Student: The target is a sterol-binding protein from bacteria.
Target sequence: MLGAFEPGGEKAQKGNGGDGLTVKTVFDRLPEAFQADRAAGVDVVFQFHISGPDGGSWYATVKEGSCSVTRGTHESPTSTIKMADADFVKLIKGELNAMKAFTTGKLMVEGDLMKSQLVEKLFKF
Starting binder sequence: EEEEEEEEIEIAKKFKSPEEVRALMTINKMAKAIRIVLNKDSENAEEVRKEAKRTEERNKRIFKIYEKLKKQ

This is the structural model for those sequences.
Amino acid sequence: MLGAFEPGGEKAQKGNGGDGLTVKTVFDRLPEAFQADRAAGVDVVFQFHISGPDGGSWYATVKEGSCSVTRGTHESPTSTIKMADADFVKLIKGELNAMKAFTTGKLMVEGDLMKSQLVEKLFKF
Amino acid sequence: EEEEEEEEIEIAKKFKSPEEVRALMTINKMAKAIRIVLNKDSENAEEVRKEAKRTEERNKRIFKIYEKLKKQ
């Protein structure tokens, strides 16, 4: 197998929040968007299945005033969100609205949707 | 303006339950928060916040439209 010889260093990012944004980067930074100290009494797991070559699976665990993100598939998530990698990046960039993505089949949500709304107070902005 | 409202009505008509709409509002709020965090130190940070607020207000309008349609 040809070794994946990495180019020297990471490609320089273009502008603010530009083409350097990846699905992995989003999940690496996701806990920073959380105000988990407002999460008293909230105990939920959100599973993300992102398809495509730059995709993967991560789950966010919110409980006991904290939020963590783990790569992988949880045994019993509260709810599951499914999107293609390119669409997920557009969602984060503000180029795709989740409601429109849902109505056009680009975003799927499964599981206990009622508990999902408990998390809305936890995002900082 | 009237075209944006008509699109919002068309989107609202496609939802089957209030749980779907609330989950999607939560996902949009997550996306907003992540975008703001990613841009917090950029010179575009204030514009990102303003754009995210406009999107959130639109999502709230869609939910209100859905609620009105449901009561009919």
Every structure and every binding outcome we discuss is a computer model's prediction, not a laboratory result. The starting binder is the first working design. One mutant combines Ala31Val and Val37Leu, both in the binder's helix 2. Ala31 touches the target's Leu91 and Ile92, and Val37 touches its Glu32 and Ala33. What happens?

Tutor: The pair is predicted to be harmless, neither helping nor hurting, so the working design stays as it was. Val31 keeps both of its neighbors, while Leu37 keeps Glu32 and trades Ala33 for Arg29. All four side chains are hydrophobic, which probably explains the small effect.

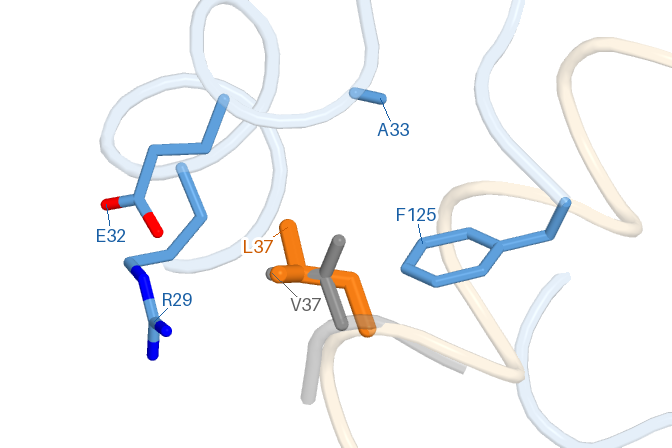
Val37Leu, with the old side chain in gray, the new one in orange, and the target's Arg29, Glu32, Ala33 and Phe125 in blue. In every panel, a dashed line is a polar contact in that particular model; the text follows the consensus of the predictions, so the two can differ.

Student: Next, Ala31His with Leu38Glu, again in helix 2. Ala31 sits on the target's Leu91 and Ile92, and Leu38 lies against its Leu21 and Arg29.

Tutor: This mutant is expected to be a weaker binder, and it is dropped. His31 keeps only Leu91, and Glu38 keeps only Leu21. A likely reason is that a charged glutamate is a poor partner for greasy Leu21, but the two mutations came together, so neither can be blamed alone.

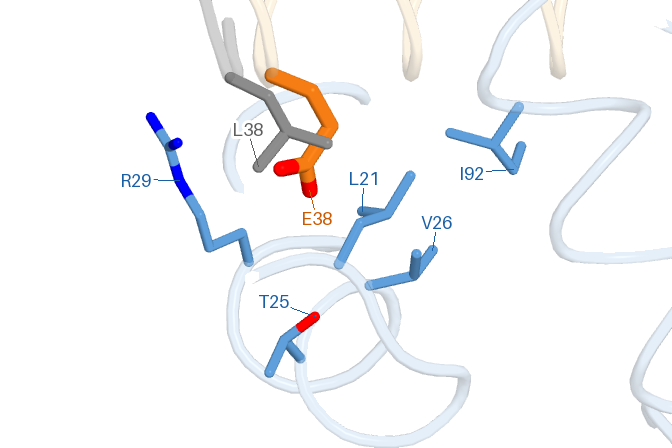
Leu38Glu beside the target's Leu21, Thr25, Val26, Arg29 and Ile92.

Student: What about Ala33Gln plus Glu51Lys? The binder's Ala33, in helix 2, touches the target's Phe123. Glu51, in helix 3, has no steady target contact.

Tutor: Predicted affinity decreases, so the working design is unchanged. Gln33 still meets Phe123 and adds the target's own Ala33, and Lys51 only grazes Lys93, Gly94 and Glu95. Meanwhile the binder's Lys32 and Arg49 both lose Phe125. Perhaps a longer, polar side chain suits the spot by Phe123 less well than a small alanine, though Glu51Lys may contribute.

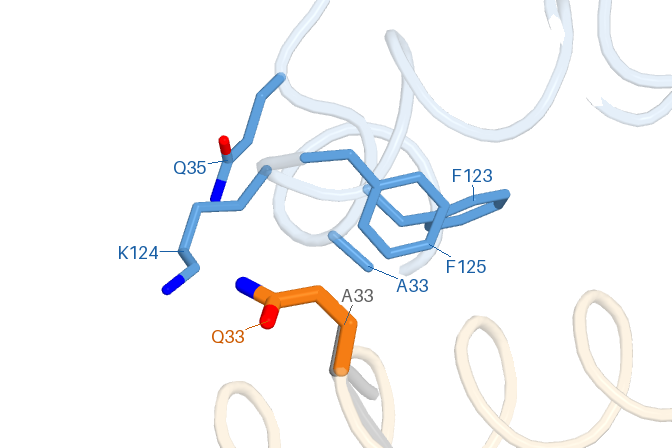
Ala33Gln near the target's Ala33, Gln35, Phe123, Lys124 and Phe125.

Student: Now Glu20Val and Met25Leu, both in helix 2. Glu20 lies against the target's Phe102, and Met25 against its Met99.

Tutor: The model sees almost no difference, and the mutant is not adopted. Val20 keeps Phe102 and gains Leu113, while Leu25 stays on Met99. Contacts with hydrophobic neighbors survive at both positions, which fits a neutral result.

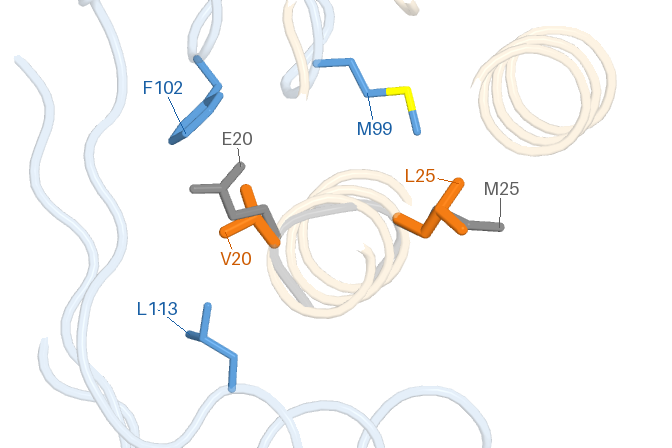
Glu20Val and Met25Leu with the target's Met99, Phe102 and Leu113.

Student: Leu24Trp and Lys32Met come next, also in helix 2. Leu24 touches the target's Ala98, Met99 and Phe102. Lys32 touches its Phe125.

Tutor: That mutant ranks worse, and the working design stands. Trp24 reaches Leu107, Met108 and Val109 as well as Met99 and Phe102, but gives up Ala98. Met32 remains on Phe125. More contacts do not guarantee a better prediction: tryptophan may simply be too bulky here, although Lys32Met was changed at the same time.

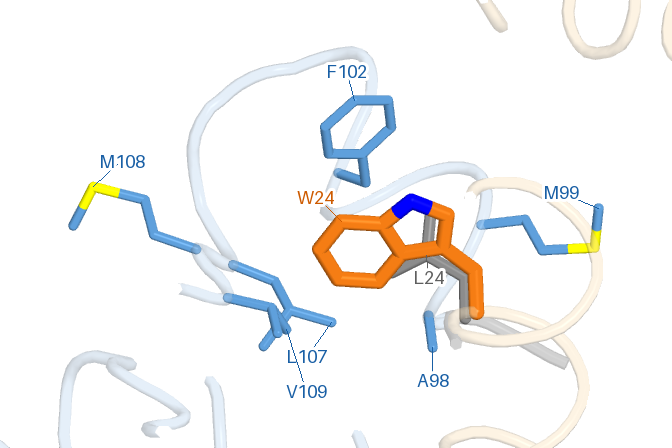
Leu24Trp among the target's Ala98, Met99, Phe102, Leu107, Met108 and Val109.

Student: Suppose Thr26Tyr in helix 2 is paired with Thr55Asn in helix 3. Thr26 touches the target's Val119, and Thr55 only brushes its Asn97.

Tutor: Predicted affinity hardly moves, so nothing is carried forward. Tyr26 spreads over Phe46, Ser116, Val119 and Glu120, while Asn55 merely brushes Gly94. Elsewhere, the binder's Leu38 loses Leu21. The contacts do not say why the larger tyrosine surface brings no gain.

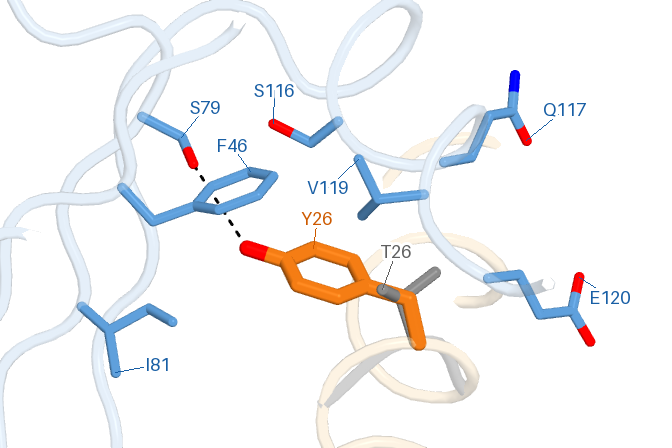
Thr26Tyr near the target's Phe46, Ser79, Ile81, Ser116, Gln117, Val119 and Glu120.

Student: Back to position 24 with a single mutation, Leu24Val. The leucine still touches Ala98, Met99 and Phe102 of the target.

Tutor: This one is predicted to be helpful, and Leu24Val enters the working design. Val24 keeps all three contacts. Around it, the binder's Ile27 exchanges Ala98 for Val109, and Lys29 gains a salt bridge with Glu120. A smaller hydrophobic side chain may let the helix settle slightly differently, but that is only an inference.

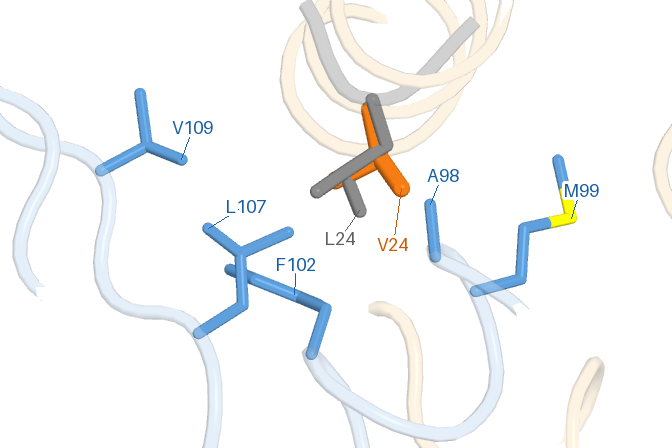
Leu24Val with the target's Ala98, Met99, Phe102, Leu107 and Val109.

Student: From that design, consider Ile34Leu in helix 2 and Ile62Ala in helix 3. Ile34 touches the target's Val26, Leu30, Ala33 and Ile92, and Ile62 touches its Met99.

Tutor: The pair is computed to be strongly unfavorable, and the working design keeps both isoleucines. Leu34 holds the same four neighbors, but Ala62 just grazes Met99, and the binder's Asn59 loses Met99 too. Lost hydrophobic bulk beside Met99 is a plausible cause, though Ile34Leu cannot be cleared.

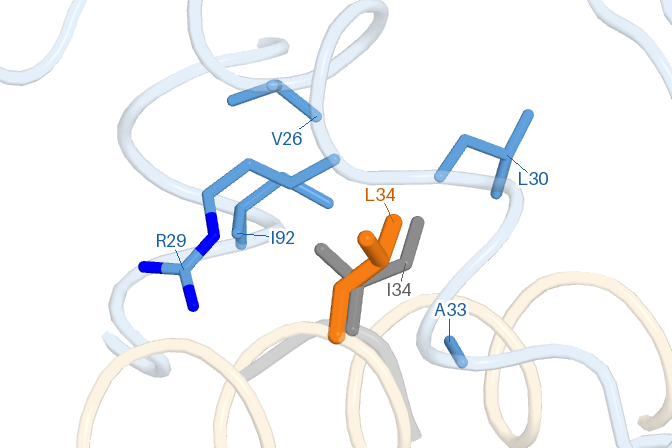
Ile34Leu with the target's Val26, Arg29, Leu30, Ala33 and Ile92.

Student: Phe15Ser is in the loop before helix 2, and Met30Leu is within that helix. Phe15 touches the target's Met99, Phe102 and Thr103. Met30 touches its Phe34, Phe48 and Phe123.

Tutor: A much weaker binder is expected, so this mutant is set aside. Ser15 only skims Met99 and Phe102. Leu30 keeps Phe123, picks up the target's Leu30, and loses Phe34 and Phe48. Small, polar serine cannot replace phenylalanine's aromatic surface, which probably matters, but the shares of the two mutations are unknown.

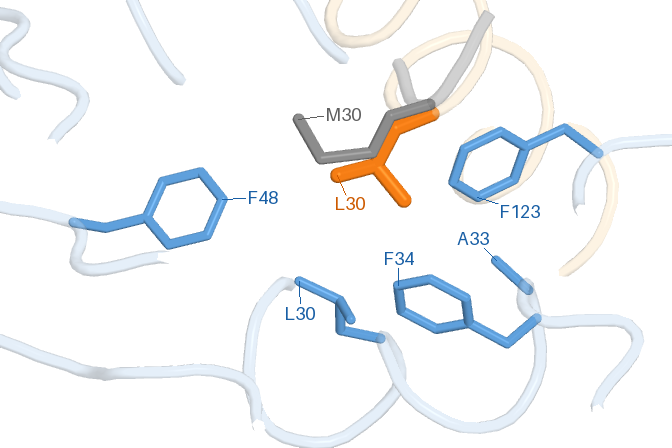
Met30Leu near the target's Leu30, Ala33, Phe34, Phe48 and Phe123.

Student: Asn44Lys is a lone mutation in helix 3. Asn44 has no steady contact with the target.

Tutor: It is predicted to be harmless and brings no real change, so the working design keeps Asn44. Lys44 finds no steady target contact either. The small effect is what one would expect at a position away from the interface.

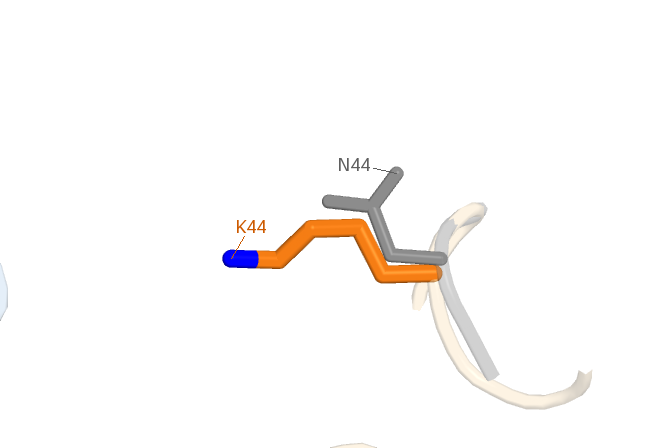
Asn44Lys, with no target residue close enough to be drawn.

Student: What if Phe15Gln joins Ala31Met? In the working design, Phe15 still touches Met99, Phe102 and Thr103 of the target, and Ala31 touches its Leu91.

Tutor: The mutant ranks worse and is not kept. Gln15 holds Met99 and Phe102 but loses Thr103. Met31 keeps Leu91 and adds Phe88 and Ile92. Those extra contacts do not rescue the pair; losing the aromatic ring at position 15 may be the cost, though this mutant does not isolate it.

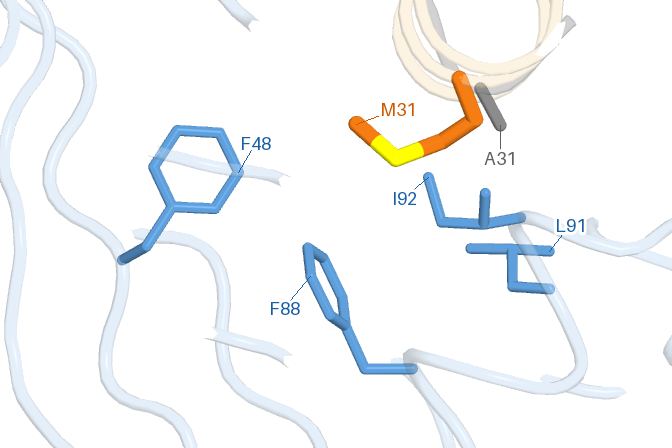
Ala31Met near the target's Phe48, Phe88, Leu91 and Ile92.

Student: Then Arg22Phe in helix 2 with Asn59Gln in helix 3. Arg22 lies on the target's Gln117, and Asn59 on its Met99.

Tutor: Predicted affinity stays level, and the working design does too. Phe22 remains on Gln117 and Gln59 on Met99. With the same neighbors kept, a neutral outcome is unsurprising.

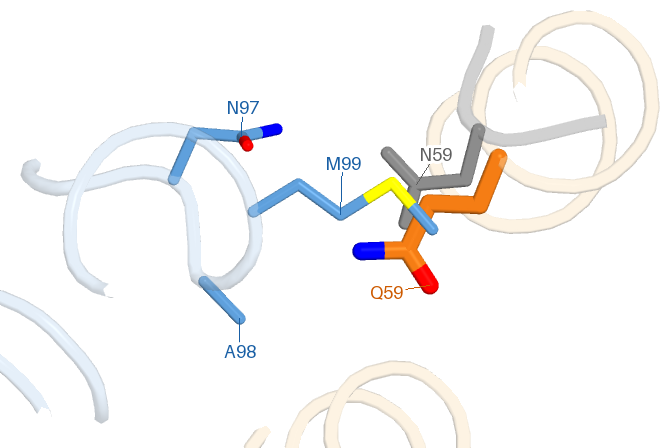
Asn59Gln beside the target's Asn97, Ala98 and Met99.

Student: Could position 24 go back, as Val24Leu, alongside Lys32Ala? Val24 touches the target's Ala98, Met99 and Phe102, and Lys32 its Phe125.

Tutor: The result is about even, so Val24 and Lys32 stay. Leu24 keeps its three contacts, and Ala32 still meets Phe125. This tempers the earlier lesson: valine's advantage over leucine may be small, or Lys32Ala may offset the loss.

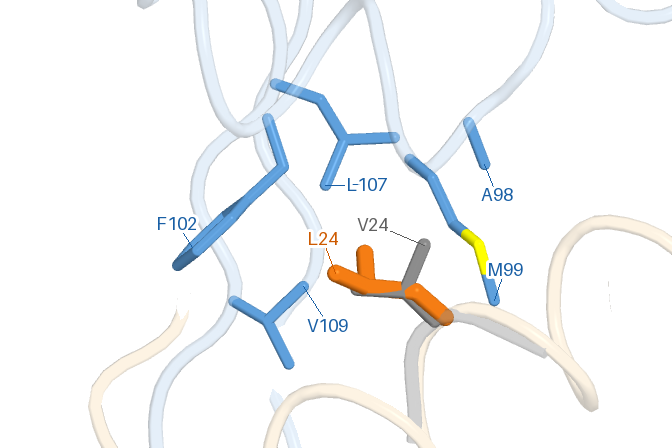
Val24Leu with the target's Ala98, Met99, Phe102, Leu107 and Val109.

Student: Glu20Val returns, now with Ile36Val, both in helix 2. Glu20 touches the target's Phe102, and Ile36 touches its Phe125.

Tutor: Again the prediction barely shifts, and neither mutation is adopted. Val20 holds Phe102 and adds Leu113, while Val36 stays on Phe125. Isoleucine and valine are similar hydrophobic side chains, in keeping with the small effect.

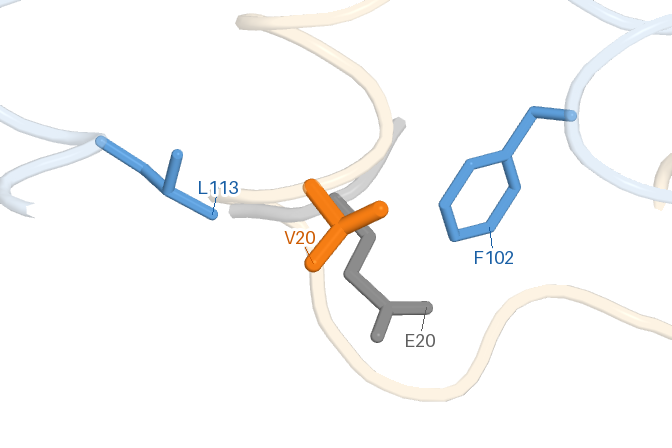
Glu20Val beside the target's Phe102 and Leu113.

Student: Phe15Val tests the loop position alone. Phe15 touches Met99, Phe102 and Thr103 of the target.

Tutor: It is predicted to be harmful, so Phe15 stays. Val15 only grazes Met99 and Thr103, and the binder's Met25 loses Met99. Valine is hydrophobic but smaller and not aromatic, so greasiness alone does not seem to be enough here.

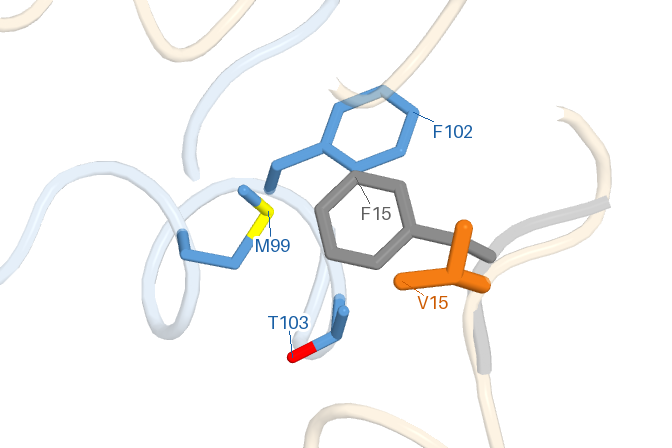
Phe15Val near the target's Met99, Phe102 and Thr103.

Student: Now Val24Ile and Thr26Leu in helix 2. Val24 touches the target's Ala98, Met99 and Phe102, and Thr26 touches its Val119 and Glu120.

Tutor: The mutant ranks level with the working design, which is left alone. Ile24 adds Leu107 to its three contacts, and Leu26 adds Phe46, Ser116 and Phe123 to its two. The contacts do not explain why this wider reach earns nothing.

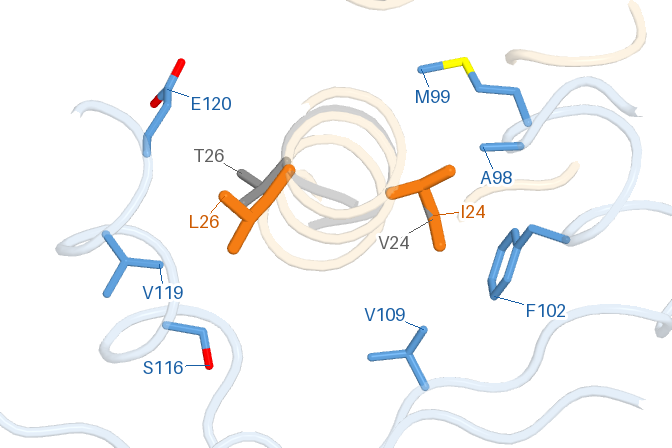
Val24Ile and Thr26Leu with the target's Ala98, Met99, Phe102, Val109, Ser116, Val119 and Glu120.

Student: Asn28Gln and Arg35Asn are also in helix 2. Asn28 lies against the target's Ala98. Arg35 touches Ile92 and Lys93, with a hydrogen bond to the backbone of Lys93.

Tutor: The pair is computed to be favorable, and both mutations join the working design. Gln28 hydrogen-bonds to Asn97 and to the backbone of Ala98. Asn35 rests on Ile92 and hydrogen-bonds to its backbone. Removing arginine's positive charge from beside Lys93 could help, but the credit cannot be divided.

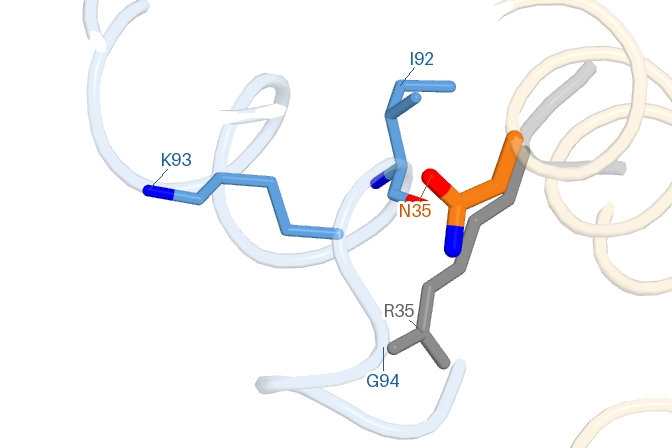
Arg35Asn near the target's Ile92, Lys93 and Gly94.

Student: On top of those, Lys14Gly in helix 1 and Arg58Lys in helix 3. Lys14 touches the target's Thr103, and Arg58 just brushes its Asn97.

Tutor: Predicted affinity increases, and both are carried forward. Gly14 scarcely meets Thr103, and Lys58 brushes Asn97 as before. The binder's Asn59 gains a hydrogen bond to Asn97, but the contacts do not really explain the improvement.

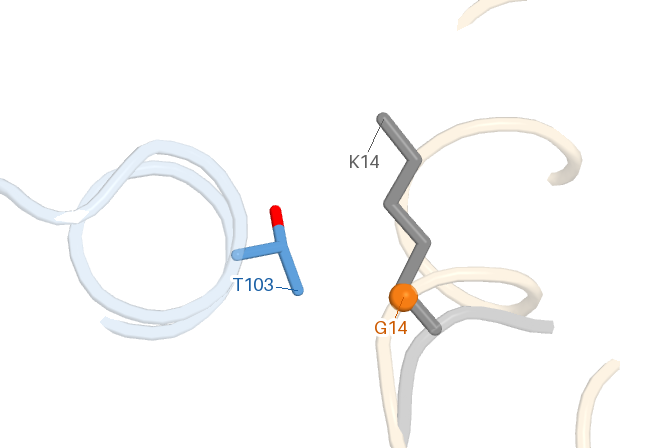
Lys14Gly beside the target's Thr103.

Student: Finally, Lys29Pro and Ile34Leu in helix 2. Lys29 touches the target's Glu120 and Phe125 and forms a salt bridge with Glu120. Ile34 touches its Val26, Leu30 and Ile92.

Tutor: A far weaker binder is expected, so both are rejected. Pro29 keeps only a contact with Glu120, without the salt bridge. Leu34 keeps Leu30 and Ile92, and swaps Val26 for Ala33. Proline fits poorly within a helix, a likely problem, though Ile34Leu may add to it.

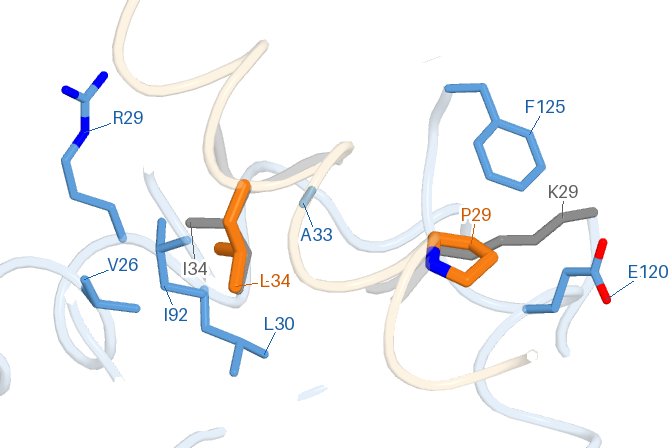
Lys29Pro and Ile34Leu with the target's Val26, Arg29, Leu30, Ala33, Ile92, Glu120 and Phe125.

Student: So which design is best overall?

Tutor: It is the working design carrying Lys14Gly, Leu24Val, Asn28Gln, Arg35Asn and Arg58Lys, predicted to be a far stronger binder than the start.
Best design sequence: EEEEEEEEIEIAKGFKSPEEVRAVMTIQKMAKAINIVLNKDSENAEEVRKEAKRTEEKNKRIFKIYEKLKKQ

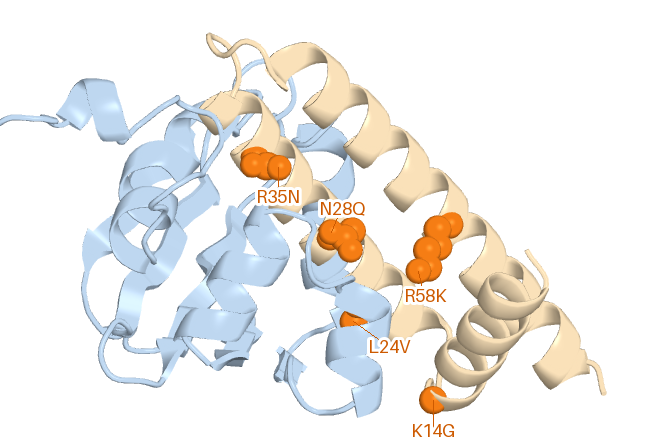
The whole complex, with the target in pale blue, the binder in pale orange, and the side chains that differ from the start as orange spheres.

Student: What does this target want from a binder?

Tutor: The predictions favor a mostly hydrophobic helix 2, supported by the loop before it and a few contacts from helices 1 and 3. Position 15 gives the clearest lesson: keep phenylalanine against Met99, Phe102 and Thr103, since valine alone is harmful and the mutants with serine or glutamine also do worse. At position 24, a mid-sized hydrophobic residue is favored. Valine beats leucine directly, but leucine and isoleucine hold level in paired mutants, while the one with tryptophan falls behind.

Isoleucine at 34 and 62 and methionine at 30 look worth keeping, though their replacements were never tested alone. Small Ala33 by Phe123 and hydrophobic Leu38 by Leu21 also seem preferable to glutamine and glutamate, with the same doubt. Positions 20 and 26 are more forgiving.

Polar groups have their place at the edges. Gln28 and Asn35 can hydrogen-bond near Asn97, Ala98 and Ile92, and Lys29 can pair with Glu120. What the predictions advise against is shrinking Phe15, putting proline in the middle of helix 2, or counting on added contact alone to strengthen binding.